# A nanobody against a Rothia HAD family phosphatase

The binder covers a largely helical surface of a HAD family phosphatase from Rothia, together with a neighbouring strand and loops. This surface offers acidic side chains, aromatic rings among small alanines and threonines, and accessible backbone.

Target sequence: MFDLHSAPAGFTPACAVFDCDGVLLDSETLWCEIQAEMFKHYRVPLTPELEASLVGISADDLATRLADLTPLAADFDGSPEAFRDSVYTTIATAEFDIIDRGVTAIEGALAVVKLLSAKIPVAVASNSGSALLTKKLTHFGYTPYLSTWVSSHDVRSGKPAPDIYREAVRRLGFTPEQALTVEDSVVGLAAATGAGTRCLVYQSEPDAATPAPLLTAGIGRFNSFTDPALLAQLDAWVGHLPDRECPAT

The binder is a 123-residue nanobody that meets the target with all three of its binding loops, CDR1, CDR2 and CDR3.

Starting sequence: QLQLQESGPGLVKPSETLSLTCTVSGGSISDRKYFWGWIRQPPGKGLEWIGHIYFTGYTKYNPSLENRVTISVDTSKNQFSLKLSSVTAADTAVYYCARHPGGYRNPLYFDYRGQGTLVTVSS

Here is the predicted structure of the unmutated complex.
């Protein structure tokens, strides 16, 4: 399914910016596994109230939360700040370690990034931390086709604030209205549209629980990067452009 | 203000290990945004990226050097270091430590650099 339901007349993207998790990579299960492992490691019981509070939590915020709750803080010889940094290091190490084992590339996403990058500049904008984002994109072979990638660490406010998409588009040398963006979440859609970009929403299996903005907002939606109608539209937008040389390394 | 200062021997014999330390002042090596890198410039040639480290210990190296290079970090001293083993005359260069923001494919992109230190490999 590909539905281009409200694109501005004559829109032709000059650049593209992709979300990472849920668009380029399937990584949702891994974050839940890391959280469970960290709570066990730090001997913090995972109550229903605490579990609900973890939705959308960053590694930095998880480190702060665990450092505040863990009985192991009493065994640490150092400042509270040094202890929090040690907790963050444990979480970040776990995230790095499981990229190889449990993160998978979303089918057809790399091919779309390659196709677009041959014609227009392409970037990534993600709420992931800087080091983890760099590791994920490098490991899955995206970085040769990307001019830049913007982490939440690079801006004052991460998604849903528009800052991350504005910064990505600024680095590419265009205005937001010239950018095609791709998102899968309510938080990311708010950031992309709030920035003024033209956002396509990716949802592989939408259902009755899918939030309404993901079905109705942006300029369109699709459920597969291999959809012939999506690929035809991308070719209609950029296929006539001269080939770009490979992005500089 | 952030400052980076290289230190270590300026003369190394062939086949030995080149060892340098970078001391970071006016900022934290544990800053989540940044990687900490080593670059070098051989006489009359361009800059070459050696590698970088994140404060958690993760490293990435130039493939041409990776079998001889080790970069490490000591967060308690706000320092990171370079060891380059089995040096030859080709390793004579000005060595710089540098701070790299994430998000750029070019590993020579940095926002702060040390003054550099000449290391000569000579018998």
């Amino acid at each position: 399914m590909f539905d281009l339901h409200s694109a501005p007349a004559g829109f032709t993207p000059a650049c593209a910016v992709f979300d990472c998790d849920g668009v380029l990579l399937d990584s949702e299960t891994l974050w839940c596994e890391i959280q469970a492992e960290m709570f066990k490691h730090y001997r913090v019981p995972l109550t229903p109230e605490l579990e609900a509070s973890l939705v959308g939590i960053s590694a930095d915020d998880l480190a702060t939360r665990l450092a505040d709750l863990t009985p192991l803080a009493a065994d640490f010889d150092g400042s509270p700040e040094a202890f929090r940094d040690s907790v963050y290091t444990t979480i970040a190490t776990a995230e790095f370690d499981i990229i190889d084992r449990g993160v998978t590339a979303i089918e057809g996403a790399l091919a779309v990034v390659k196709l677009l990058s041959a014609k227009i500049p392409v970037a990534v904008a993600s709420n992931s931390g800087s080091a983890l984002l760099t590791k994920k994109l490098t490991h899955f072979g995206y970085t040769p086709y990307l001019s830049t990638w913007v982490s939440s660490h690079d801006v004052r406010s991460g998604k849903p604030a528009p800052d991350i998409y504005r910064e990505a588009v600024r680095r590419l040398g265009f205005t937001p209205e010239q950018a095609l963006t791709v998102e899968d979440s309510v938080v990311g859609l708010a950031a992309a549209t709030g920035a003024g970009t033209r956002c396509l929403v990716y949802q592989s299996e939408p259902d009755a629980a899918t939030p309404a903005p993901l079905l109705t907002a942006g300029i369109g939606r699709f459920n597969s990067f291999t959809d012939p109608a999506l690929l035809a539209q991308l070719d209609a937008w950029v296929g006539h452009l001269p080939d770009r040389e490979c992005p500089a390394t | 203000q952030l400052q980076l200062q290289e230190s270590g021997p300026g003369l190394v014999k062939p086949s030995e290990t080149l060892s340098l330390t970078c001391t970071v002042s006016g900022g934290s090596i544990s800053d989540r945004k940044y990687f900490w890198g080593w670059i070098r410039q051989p006489p009359g040639k361009g800059l070459e990226w050696i590698g970088h480290i994140y404060f958690t210990g993760y490293t990435k190296y130039n493939p041409s050097l990776e079998n001889r290079v080790t970069i490490s970090v000591d967060t308690s001293k706000n320092q990171f270091s370079l060891k380059l083993s089995s040096v030859t005359a080709a390793d004579t260069a000005v060595y710089y430590c540098a701070r790299h923001p994430g998000g750029y494919r070019n590993p020579l992109y940095f926002d702060y650099r040390g003054q550099g230190t000449l290391v000569t490999v000579s018998s």

All structures and outcomes here are model predictions, and none comes from an experiment. Residues are numbered sequentially along each chain, not by an antibody scheme. A script chooses the edits, and each variant is built on and compared with the best design so far, called the reference.

## The loops across the helices and strand

Variant 1 combines p.Tyr54Phe in CDR2 with p.Gly102Glu in CDR3. Tyr54 rests on target Ala131, while Gly102 grazes target Ser130, Asp154 and Arg171. Carrying both edits, the binder forms a predicted interaction far weaker than that of the reference. The model cannot place it reliably. Glutamate may crowd the interface or repel target Asp154, but the lost tyrosine hydroxyl could also matter.

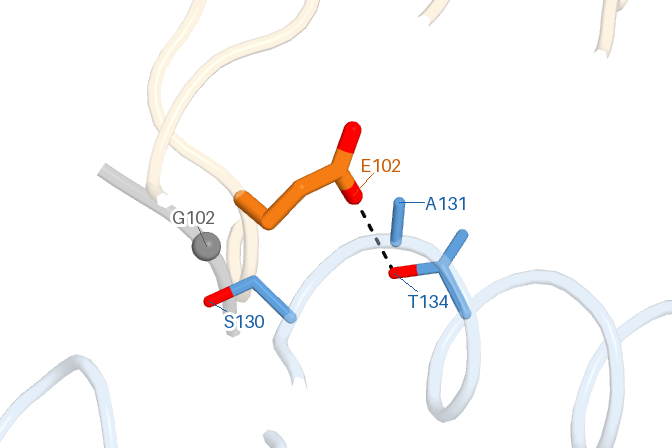
The p.Gly102Glu edit beside target Ser130, Ala131 and Thr134, with the old residue in gray, the new side chain in orange and target residues in blue. Throughout, dashed lines are the polar contacts of just the one model drawn; the description keeps to bonds found in a majority of the models.

Variant 2 makes p.Phe35Leu in CDR1, where the phenylalanine lies against target Ala131 and Thr134. It is predicted to bind less favorably than the reference. No dependable pose emerges. In this background, the smaller leucine may support the loop less well than the ring.

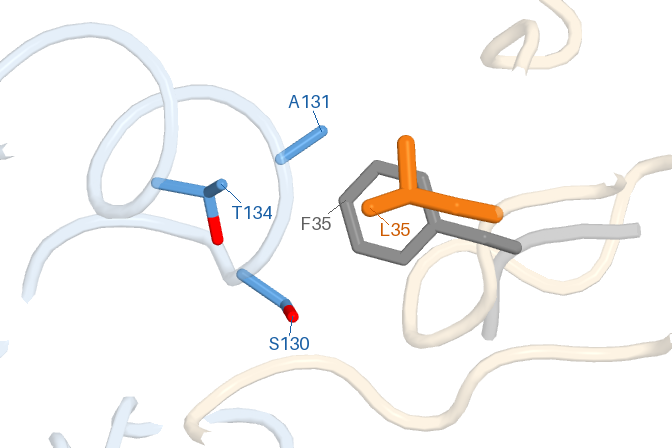
The p.Phe35Leu edit near target Ser130, Ala131 and Thr134.

Variant 3 carries p.Gly103Leu in CDR3. The glycine backbone hydrogen-bonds to target Thr148 and to the backbone of target Trp149. Affinity is estimated to be far lower than that of the reference, and the binding geometry is uncertain. Backbone pairing brings the chains close together, which probably leaves little room for leucine.

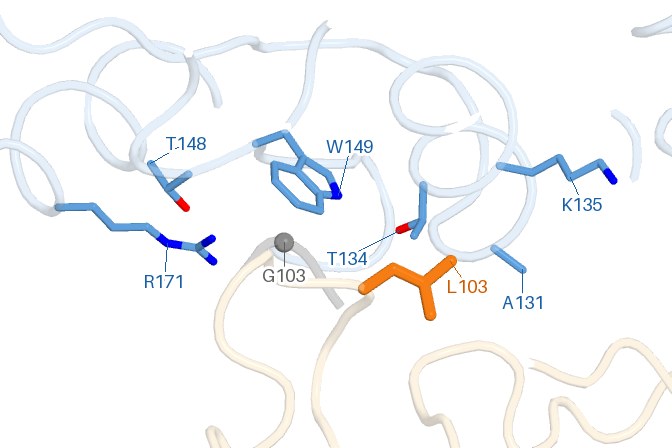
The p.Gly103Leu variant laid onto the reference pose, near target Thr148, Trp149 and Arg171.

Variant 4 pairs p.Arg32Tyr in CDR1 with p.Arg105Ala in CDR3. Arg32 forms salt bridges with target Asp60 and Asp85 and leans on target Tyr88 and His153. Arg105 lies along target Thr143, Pro144, Trp149 and Pro247 through Thr249, hydrogen-bonding to the backbone of Pro247 and Ala248. The modelled interaction is far weaker than the reference's, with no reliable placement. Both edits remove a positive charge and hydrogen-bond donors, so either could be responsible.

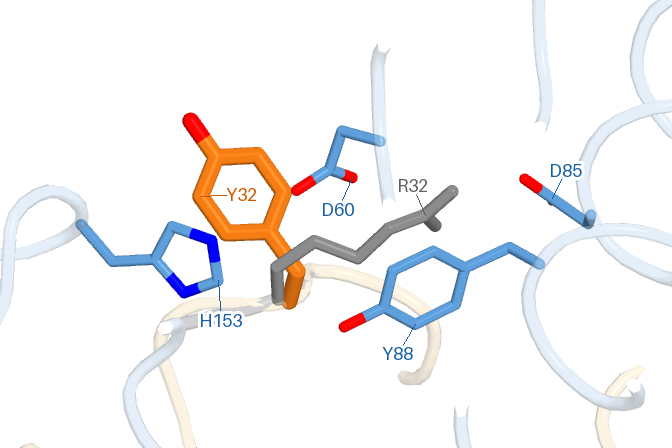
The p.Arg32Tyr edit, overlaid on the reference pose, with target Asp60, Asp85, Tyr88 and His153.

Variant 5 introduces p.Lys33His in CDR1 and p.Asn106Arg in CDR3. Lys33 brushes target Ser130, His153 and Asp154, whereas Asn106 has no lasting target contact. This variant is predicted to bind far less favorably than the reference and finds no convincing pose. Such sparse original contacts do not explain the loss, although altered charge or loop shape might.

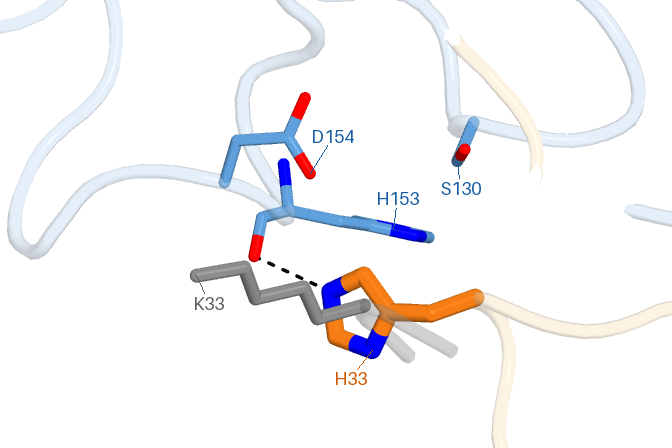
The p.Lys33His edit beside target Ser130, His153 and Asp154.

Variant 6 makes p.Gly103Phe, replacing the glycine whose backbone bonds to target Thr148 and Trp149. Its affinity is estimated to be far lower than that of the reference, which remains the starting design. Its contacts cannot be assigned with confidence. Like leucine, the ring probably obstructs the close approach of the backbones.

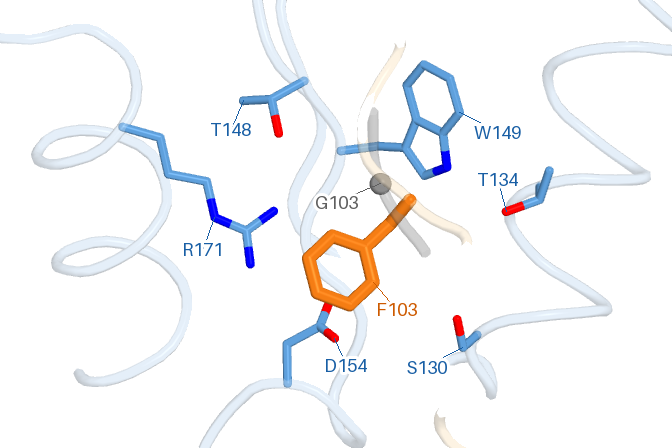
The p.Gly103Phe variant superimposed on the reference pose, near target Thr148, Trp149, Asp154 and Arg171.

## CDR2 and CDR1 on the helical face

Variant 7 carries p.Thr56Ile in CDR2, where threonine touches target Tyr88 and Thr89. With this edit, the binder forms a stronger predicted interaction than the reference, and it becomes the new reference. Ile56 sits against target Thr89, Ala92 and Phe96. Elsewhere, binder Tyr54 gains contact with target Phe96 and binder Lys60 with target Thr138, while Arg32 loses target His153 and Arg105 loses target Trp149. Isoleucine keeps threonine's branching but replaces its hydroxyl with hydrocarbon, which plausibly suits this largely nonpolar patch.

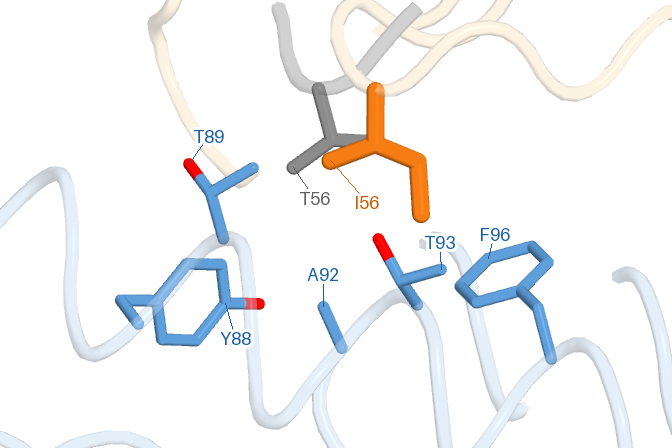
The p.Thr56Ile edit among target Tyr88, Thr89, Ala92, Thr93 and Phe96.

Variant 8 applies p.Phe35Leu with Ile56 in place. Phe35 still contacts target Ala131 and Thr134. The variant is predicted to bind more favorably than the reference, and the edit is kept. Leu35 touches only target Ala131, so its contacts do not explain the gain. The same edit is unfavorable in the starting design, which suggests that Ile56 alters how the binder sits and what fits at position 35.

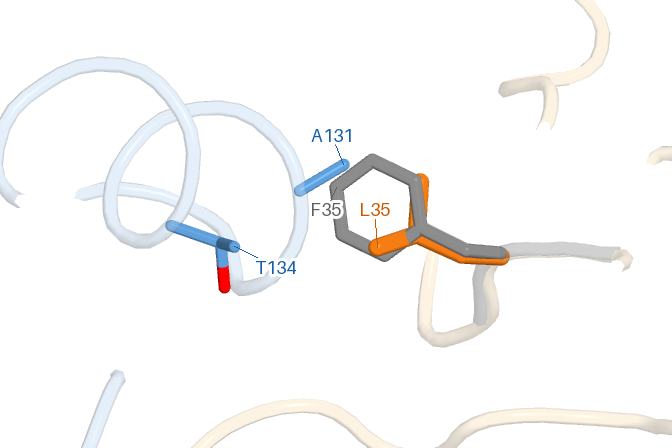
The p.Phe35Leu edit facing target Ala131 and Thr134.

## CDR3 beside target Trp149

Variant 9 combines p.Arg105Pro and p.Pro107Tyr. In the current reference, Arg105 rests on target Thr143 and Pro144, and Pro107 makes no persistent target contact. Estimated affinity is far higher than that of the reference, and both edits carry forward. Pro105 nestles against target Trp149 and Ala248, Tyr107 skims target Thr138, and binder Tyr104 gains contact with target Thr148. Proline may both fit the tryptophan ring and stiffen the loop, but this variant cannot divide the credit between the edits.

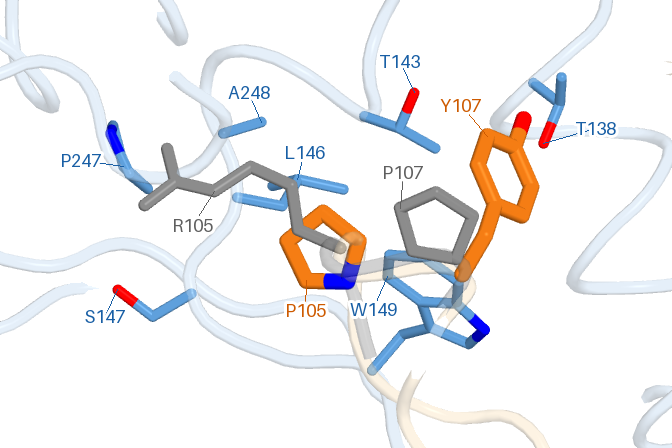
The p.Arg105Pro and p.Pro107Tyr edits with target Thr138, Thr143, Trp149 and Ala248.

Variant 10 makes p.Gly103Val, at the glycine that still hydrogen-bonds to target Thr148 and Trp149. Carrying valine, the binder forms a far weaker predicted interaction than the reference, and its position is unresolved. Even this smaller side chain seems too bulky, or the loop may need backbone angles that only glycine adopts easily.

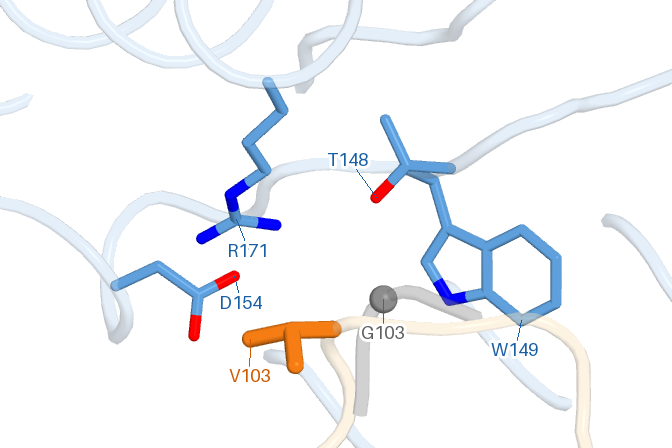
The p.Gly103Val edit near target Thr148, Trp149, Asp154 and Arg171.

Variant 11 carries p.Pro105Arg while retaining Tyr107. The proline lies against target Trp149 and Ala248. In the modelled complex, this variant is expected to bind far less favorably than the reference. Arg105 hydrogen-bonds to the backbone of target Thr143 and Leu146 and touches target Thr249. These contacts apparently cannot replace proline's compact fit or rigidity. The reversal isolates Pro105 as a contributor, at least alongside Tyr107.

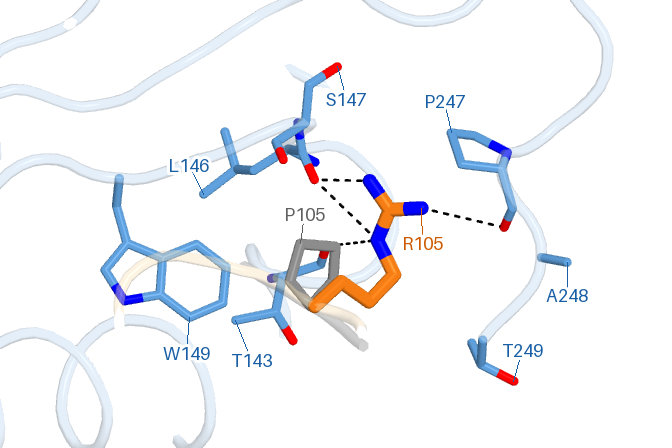
The p.Pro105Arg edit with target Thr143, Leu146, Trp149, Ala248 and Thr249.

## The acidic patch and the contacts of CDR1

Variant 12 makes p.Arg32Tyr alone. Arg32 bridges to target Asp60 and Asp85 and leans on target Tyr88. Affinity is estimated to be far lower than that of the reference, and the model yields no trustworthy pose. Neutral tyrosine cannot form the salt bridges, which is the likely cost.

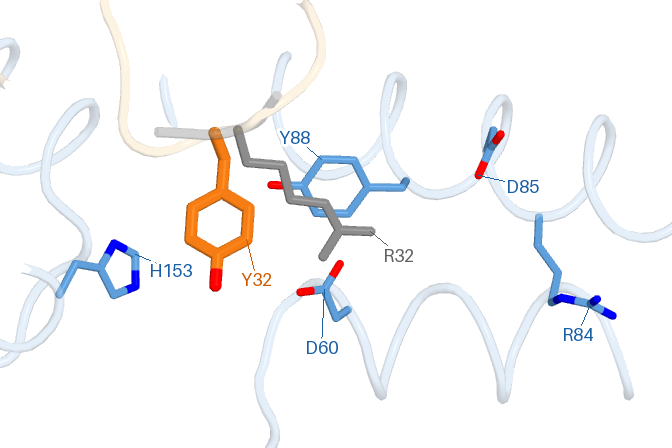
The p.Arg32Tyr edit beside target Asp60, Arg84, Asp85 and Tyr88.

Variant 13 joins p.Arg32Val to the CDR3 edit p.Gly103Met. The arginine pairs with target Asp60 and Asp85, and the glycine with target Thr148 and Trp149. The computed interaction is far weaker than the reference's, again without a clear placement. Lost charge pairing and crowding at the strand are both plausible, and their effects cannot be separated here.

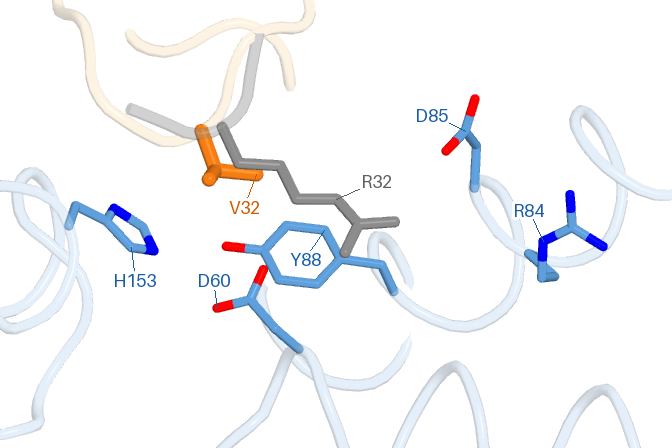
The p.Arg32Val edit, laid onto the reference pose, with target Asp60, Asp85 and Tyr88.

Variant 14 carries p.Leu35Ile. In this reference, Leu35 touches target Ala131 and Thr134. The variant is predicted to bind far less favorably than the reference. Ile35 retains only target Ala131, while the backbone of binder Lys33 gains a hydrogen bond to target Ser130. These contacts hardly explain so large a loss, since leucine also lacks the Thr134 contact in variant 8. Branching next to the backbone may disturb local packing.

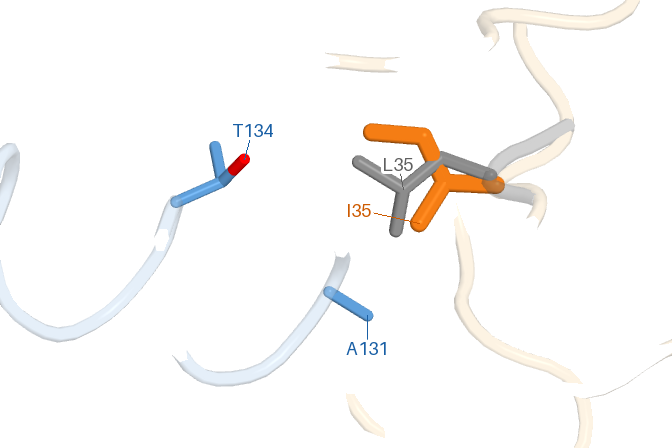
The p.Leu35Ile edit facing target Ala131 and Thr134.

Variant 15 makes p.Arg32Ser, replacing the side chain that reaches target Asp60, Asp85 and Tyr88. Its estimated affinity is far lower than that of the reference. Ser32 still touches target Tyr88, but the salt bridges are gone. Together with the tyrosine result, this suggests that arginine's charge and reach matter more than its packing.

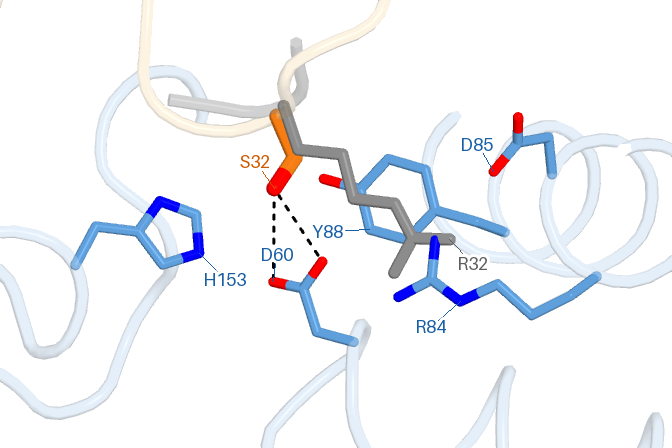
The p.Arg32Ser edit near target Asp60, Asp85 and Tyr88.

## CDR3 and CDR2 around target Thr138

Variant 16 introduces p.Pro105His, where proline contacts target Trp149 and Ala248. Carrying histidine, the binder forms a far weaker predicted interaction than the reference. His105 lies against target Thr143 and Trp149, and binder Tyr107 gains a hydrogen bond to target Thr138. Touching the tryptophan therefore seems insufficient, and proline's shape or backbone restraint probably matters.

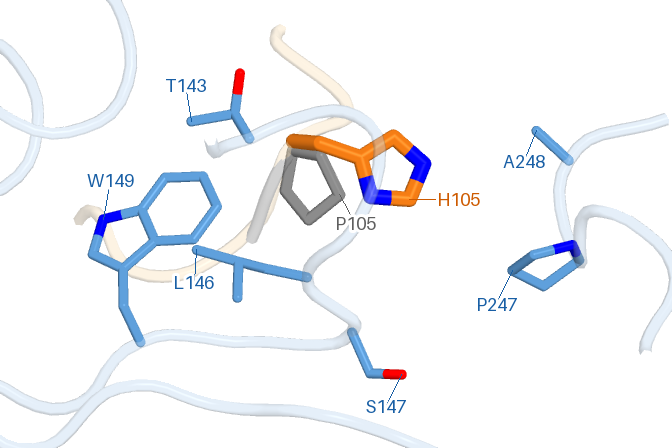
The p.Pro105His edit with target Thr143, Trp149 and Ala248.

Variant 17 combines p.Tyr58Trp and p.Lys60Leu in CDR2. Tyr58 rests on target Phe96 and Lys135, and Lys60 only grazes target Thr138. The variant is predicted to bind more favorably than the reference, and both edits are kept. Trp58 retains the tyrosine's partners and adds target Thr134, while Leu60 settles against target Thr138. A broader ring and a nonpolar neighbour plausibly cover the helices more fully, though neither edit is tested alone.

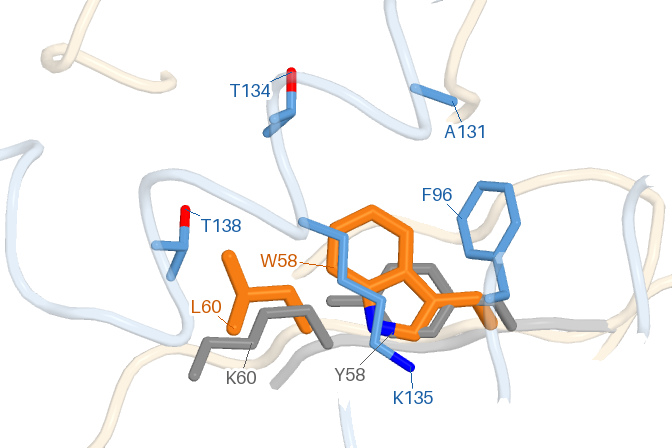
The p.Tyr58Trp and p.Lys60Leu edits with target Phe96, Thr134, Lys135 and Thr138.

## The whole interface

Variant 17 is the best design overall, with a confidently modelled interface and predicted binding far more favorable than at the start. It carries p.Phe35Leu, p.Thr56Ile, p.Tyr58Trp, p.Lys60Leu, p.Arg105Pro and p.Pro107Tyr.

Final sequence: QLQLQESGPGLVKPSETLSLTCTVSGGSISDRKYLWGWIRQPPGKGLEWIGHIYFIGWTLYNPSLENRVTISVDTSKNQFSLKLSSVTAADTAVYYCARHPGGYPNYLYFDYRGQGTLVTVSS

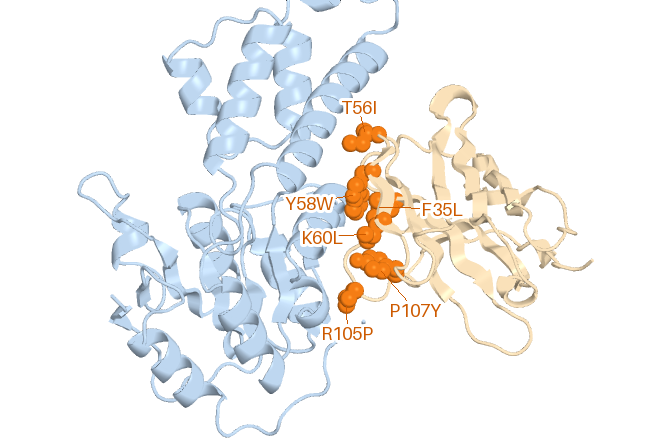
The final complex, with the target in pale blue, the binder in pale orange and side chains that differ from the start as orange spheres.

The predictions favor a binder with polar anchors and close-fitting, mostly nonpolar contacts around them. Binder Arg32 supplies a long, positive side chain for target Asp60 and Asp85, and binder Gly103 lets the CDR3 backbone bond to target Thr148 and Trp149. Nearby, position 105 favors proline against target Trp149 and Ala248.

On the helices, the model prefers isoleucine at binder position 56 against target Ala92 and Phe96 and, once that is present, leucine at 35 against target Ala131. Binder Trp58 and Leu60 are favored as a pair. Binder Tyr107 hydrogen-bonds to target Thr138 in the final design, although its separate contribution is unknown.

The predictions argue against neutral replacements for Arg32, bulky side chains at 103, arginine or histidine in place of Pro105, and isoleucine at 35. They also disfavor p.Tyr54Phe with p.Gly102Glu, and p.Lys33His with p.Asn106Arg, each tested only as a pair. On this surface, an added hydrogen bond is not expected to make up for a side chain of unsuitable shape.